Q: The site on this target has a tyrosine partway along a helix, one turn from a phenylalanine. The protein is UPF0102 protein AKJ29_16375 from Paracoccaceae, and the design is a 68-residue minibinder.

Target sequence: MSGKTSYLAGIAAENAVSVDYAQKGHDIAARRWRGKGGEIDLVAKDGDGFIFIEVKKARDFARAAERLTKRQLFRIYNAASEFVAQQPKGMLTPIRIDVALVNQFGERKIIENVSAY

Starting binder: MSKKERRRRNFGAAILFIRDLVKNGDDKEALELLEELRDEISEEDYKELVKLYEKYLREALARRRRAR

How do they meet?

A: Binder helix 1 lies across that pair, the target's Y77 and F74, and helix 2 also reaches F74. All structures and binding changes here are computational predictions, not experimental observations. Each variant is made from the best design so far, the incumbent, and compared with it.

Q: Binder F17 rests against target K70, L73, F74 and Y77. What does F17R do?

A: The variant is far less likely to bind, by the model, and has no reliable placement. A charged side chain probably suits this largely nonpolar patch poorly.

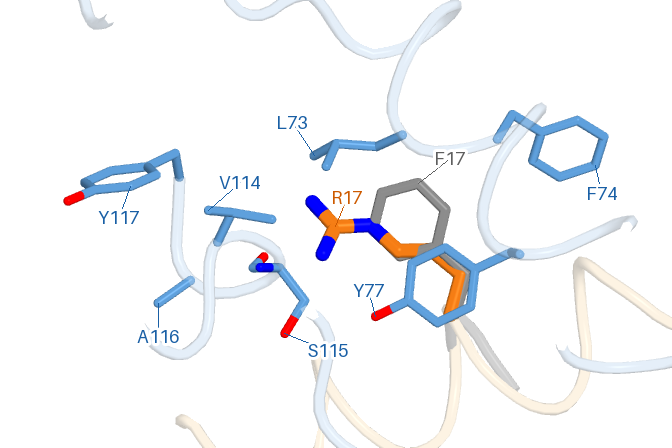
F17R overlaid on the earlier pose, with the old side chain gray, the new one orange and target residues, including L73, F74 and Y77, blue. Only one of the repeated predictions is pictured each time, with dashes for its possible hydrogen bonds; the text counts only contacts that most of the models share.

Q: Binder R19 hydrogen-bonds to the target backbone at M91 and T93. What about R19E together with F17M?

A: The predicted effect is strongly negative, and no clear complex emerges. Methionine lacks the ring and glutamate cannot donate arginine's hydrogen bonds, so either swap could be responsible.

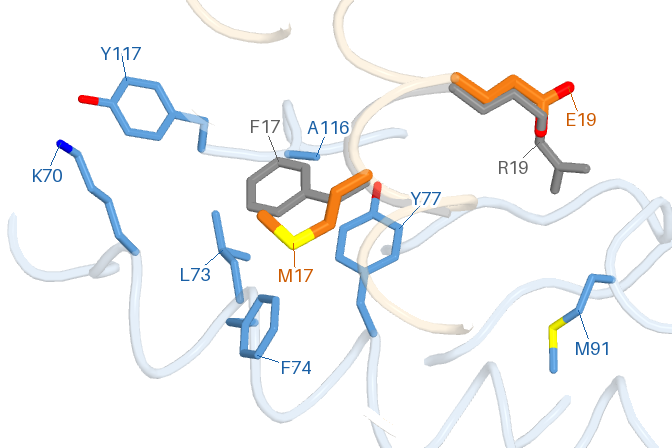
F17M and R19E, with target F74, Y77 and M91.

Q: D26, in a binder loop, only grazes target A116. How does D26K fare?

A: It is far more likely to bind, by the model, and becomes the incumbent. K26 lies against target Y117, while binder R9 now touches the similarly charged target K36. The gain may come from replacing a short acid with a longer chain that offers nonpolar surface.

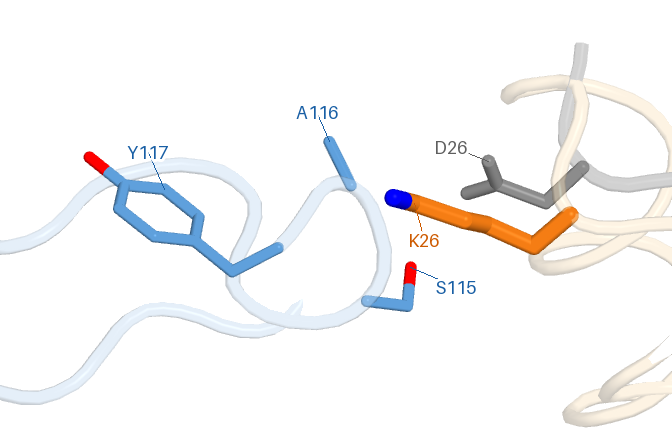
D26K beside target S115, A116 and Y117.

Q: Binder R9 also contacts target G37 and forms a salt bridge with E82. What happens with R9S?

A: The predicted effect is positive, and S9 is carried forward with K26. Serine hydrogen-bonds to target N78. Removing a positive charge beside K36 plausibly outweighs losing the salt bridge.

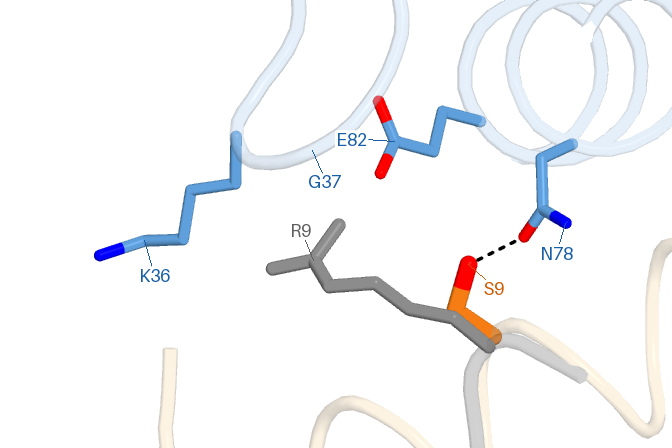
R9S among target K36, G37, N78 and E82.

Q: Binder A13 nestles against target F74, Y77 and N78. What of A13L?

A: By the model, it is much less likely to bind. Its position on the target is uncertain, but leucine probably needs more room than the facing helices leave.

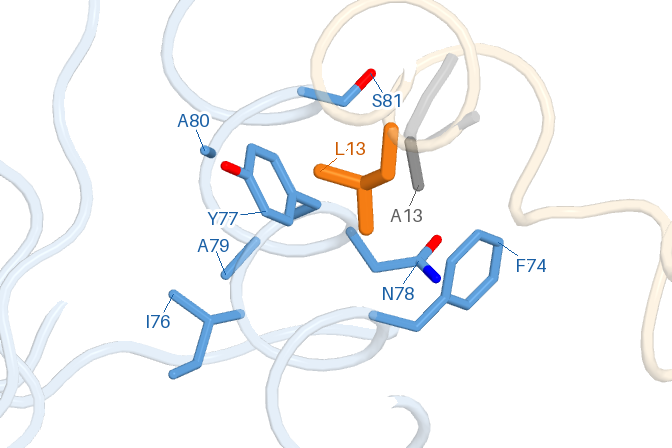
A13L on the earlier pose, with target F74, Y77 and N78.

Q: Binder L16 touches target Y77, A80, S81, M91 and I95, and binder D20 hydrogen-bonds to Y77. What do L16F and D20V do together?

A: Their predicted effect is strongly negative, leaving no dependable pose. The ring may crowd the space around position 16, and valine cannot keep the hydrogen bond, but the two effects are not separable.

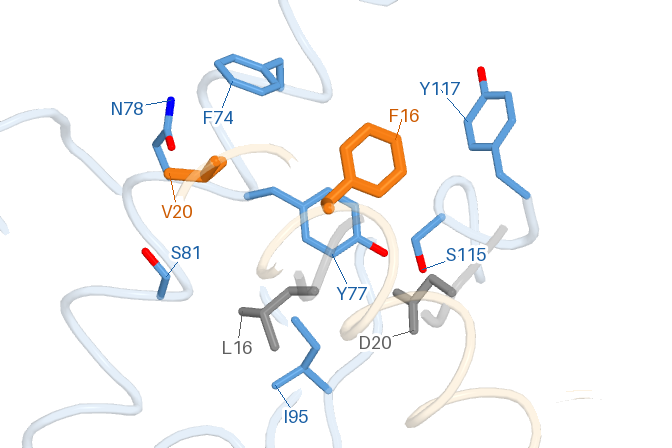
L16F and D20V near target Y77, S81 and I95.

Q: And A13D, at the alanine facing target F74, Y77 and N78?

A: This variant is far less likely to bind, by the model, and cannot be placed with confidence. Aspartate presumably adds bulk and buries a charge where there is little room for water.

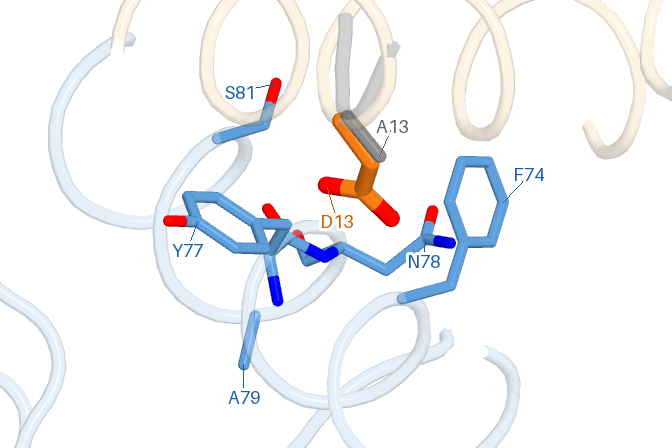
A13D superimposed on the earlier pose, facing target F74, Y77 and N78.

Q: Binder S9 bonds to target N78, and L37 on binder helix 2 touches target F74. How about S9Q with L37M?

A: The pair has a positive predicted effect, and both swaps join the incumbent. Q9 lies against target E82 and hydrogen-bonds to it, while M37 keeps the F74 contact. Glutamine's reach or methionine's flexibility could help, though neither is isolated here.

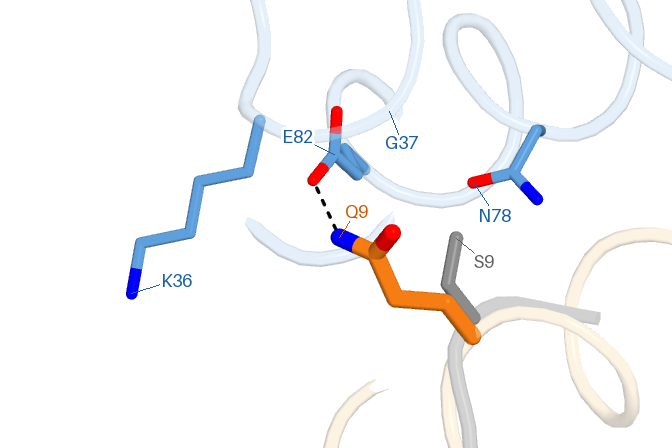
S9Q with target K36, N78 and E82.

Q: Binder L33 also touches target F74. What if L33F accompanies L16P, at the leucine spanning target Y77, M91 and I95?

A: The predicted effect is heavily negative. P16 retains only Y77, while F33 still meets F74. Binder I15 and R19 lose contacts with target M91, and Q9 no longer leans on E82, though binder D20 and N24 gain contacts with target S115. Proline probably distorts helix 1, but F33 may share the blame.

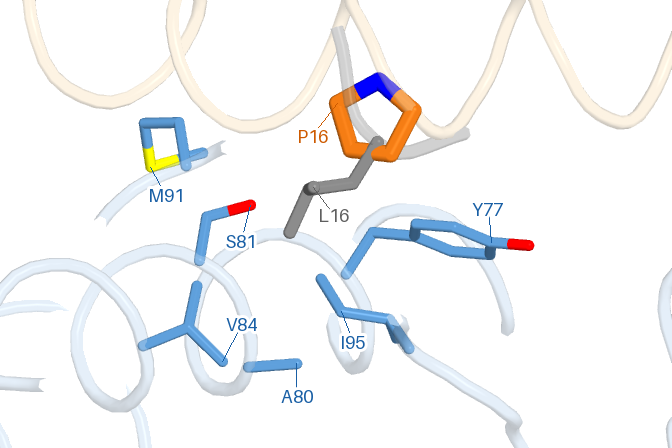
L16P with target Y77, A80, S81, M91 and I95.

Q: Binder A14 just brushes target F74. What comes of A14G plus R19L, at the arginine bonded to the target backbone?

A: The variant is much less likely to bind, by the model, and has no trustworthy arrangement. Glycine may loosen the helix, and leucine's side chain makes no hydrogen bonds.

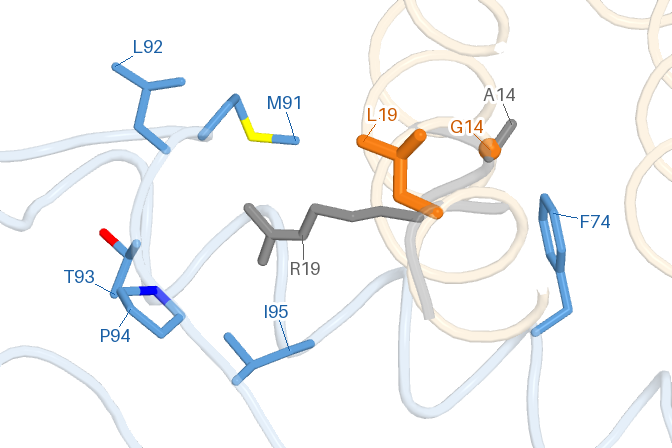
R19L and A14G on the earlier pose, with target F74, M91 and T93.

Q: What about R19L alone, opposite target M91 and T93?

A: Its predicted effect is also strongly negative, again without a reliable pose. This swap is damaging enough by itself, which suggests that arginine's bonds to the target loop anchor the binder.

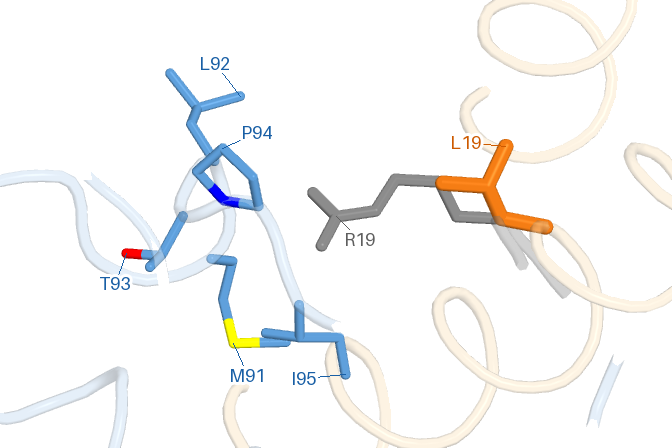
R19L overlaid on the earlier pose, beside target M91, L92 and T93.

Q: Binder Q9 hydrogen-bonds to target E82. What does Q9A change?

A: The predicted effect is about neutral, so the incumbent keeps Q9. Alanine only skims target N78 and S81. The E82 bond therefore seems dispensable, and being rid of arginine may matter more here.

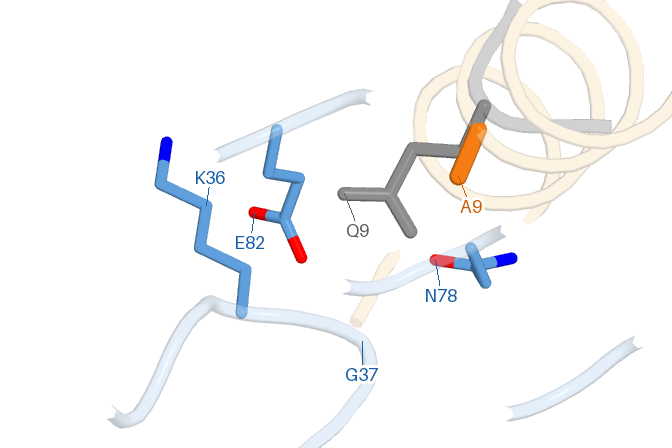
Q9A near target N78 and E82.

Q: Binder K26 rests on target Y117. How does K26L compare?

A: It is about as likely to bind, by the model, and K26 stays. Leucine settles against target A116 instead, so a positive charge appears unnecessary at this position.

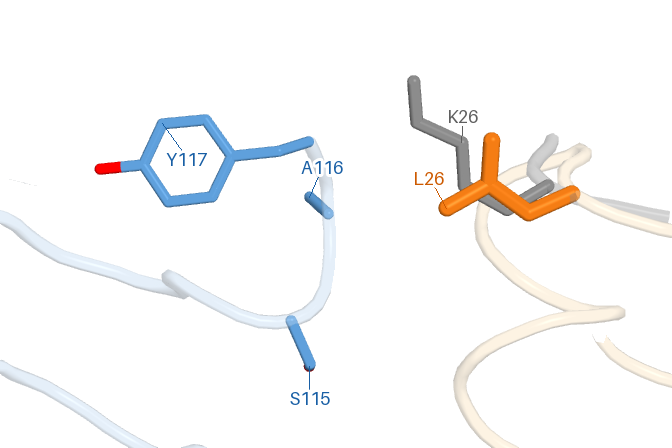
K26L with target S115, A116 and Y117.

Q: What about L33Y, at the helix 2 leucine beside target F74?

A: By the model, this one is far less likely to bind. Y33 still touches F74, but binder M37 loses its contact with that ring, and binder K26 gains a hydrogen bond to the target's A116 backbone. The bulkier tyrosine may disturb how helix 2 fits around F74.

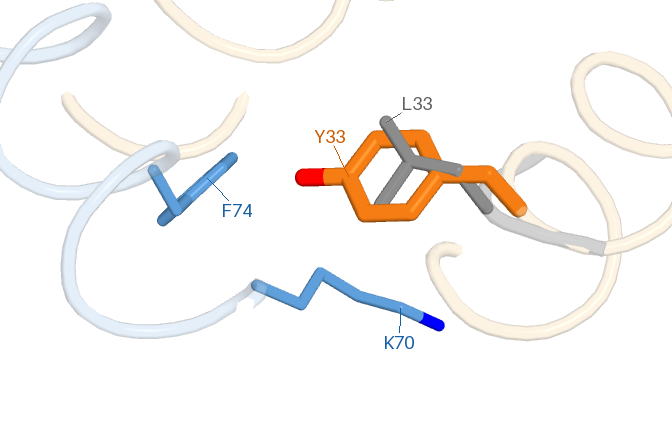
L33Y next to target K70 and F74.

Q: And K26M, at the lysine against target Y117?

A: The predicted effect is essentially neutral, and the incumbent stands. Methionine contacts target A116 and Y117. Lysine, leucine and methionine all offer nonpolar surface, which may be why they fare alike.

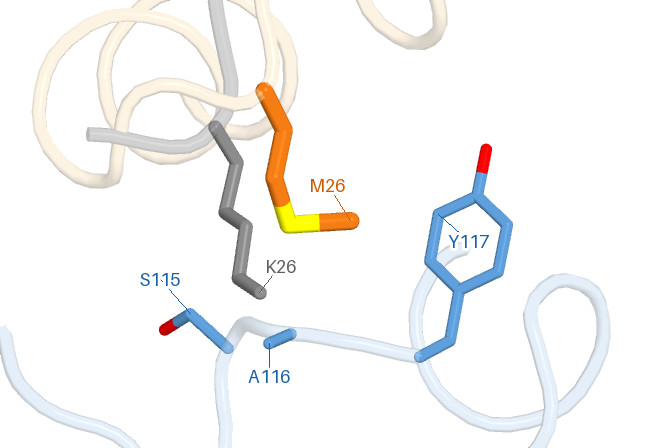
K26M alongside target A116 and Y117.

Q: What does F17D do, where the binder's ring meets target K70, L73, F74 and Y77?

A: It has a large negative predicted effect, with no convincing complex. Even with K70 nearby, a short acid probably cannot replace the ring's hydrophobic packing.

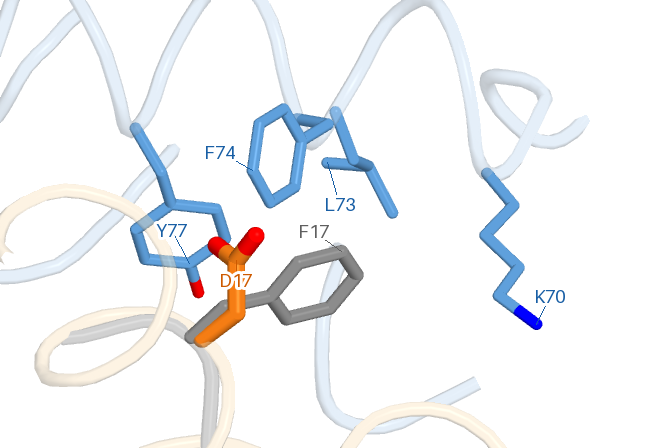
F17D on the earlier pose, among target K70, L73, F74 and Y77.

Q: Binder L16 and D20 both contact target Y77. What about L16R with D20G?

A: That variant is far less likely to bind, by the model, and its placement is unresolved. Arginine may force a charge into a mostly nonpolar hollow, while glycine gives up the Y77 bond and may weaken the helix. Either could explain the loss.

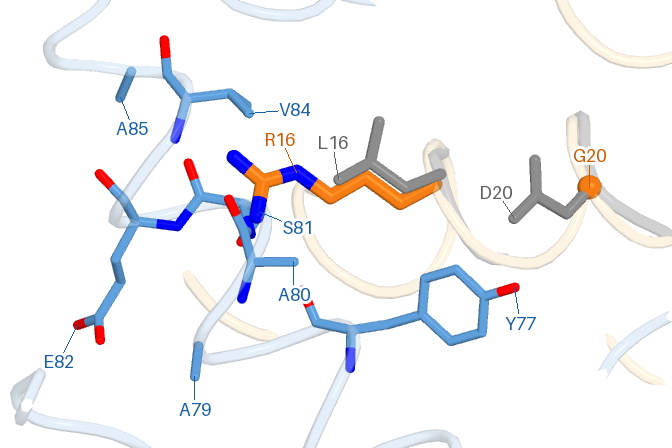
L16R and D20G with target Y77, A80, S81 and V84.

Q: Which design is best overall?

A: The one carrying D26K, R9Q (by way of serine) and L37M, which is far more likely to bind than the start, by the model. Its confidently predicted interface also has salt bridges from binder E5 to target K36 and from binder E36 to target K70.

Final binder: MSKKERRRQNFGAAILFIRDLVKNGKDKEALELLEEMRDEISEEDYKELVKLYEKYLREALARRRRAR

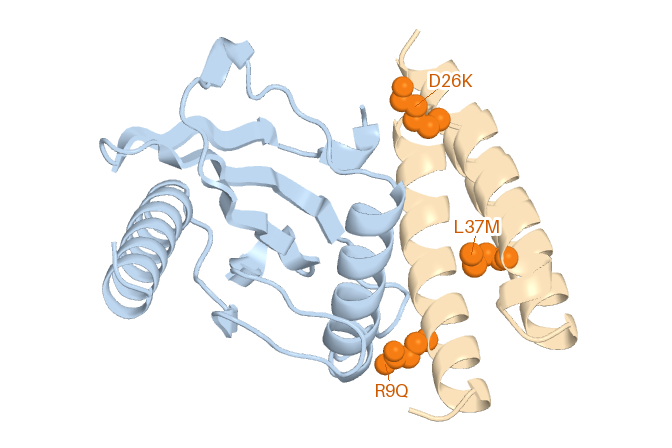
The whole final complex, with the target pale blue, the binder pale orange and side chains that differ from the start as orange spheres.

Q: What does this target want from a binder?

A: The predictions favor a helix with a small A13 against target F74, Y77 and N78, an aromatic F17 on the adjoining nonpolar patch, and R19 donating hydrogen bonds to the target backbone at M91 and T93. They also favor keeping binder L16 and D20 around Y77, though those change only in paired swaps. On binder helix 2, aliphatic L33 and flexible M37 suit target F74.

The binder's edges are more tolerant. Position 9 accepts neutral glutamine or alanine, and position 26 accepts lysine, leucine or methionine. The predictions argue against arginine at 9, aspartate at 26, bulk or charge at 13, charge at 17, leucine at 19 and tyrosine at 33, and probably against proline within the contact helix.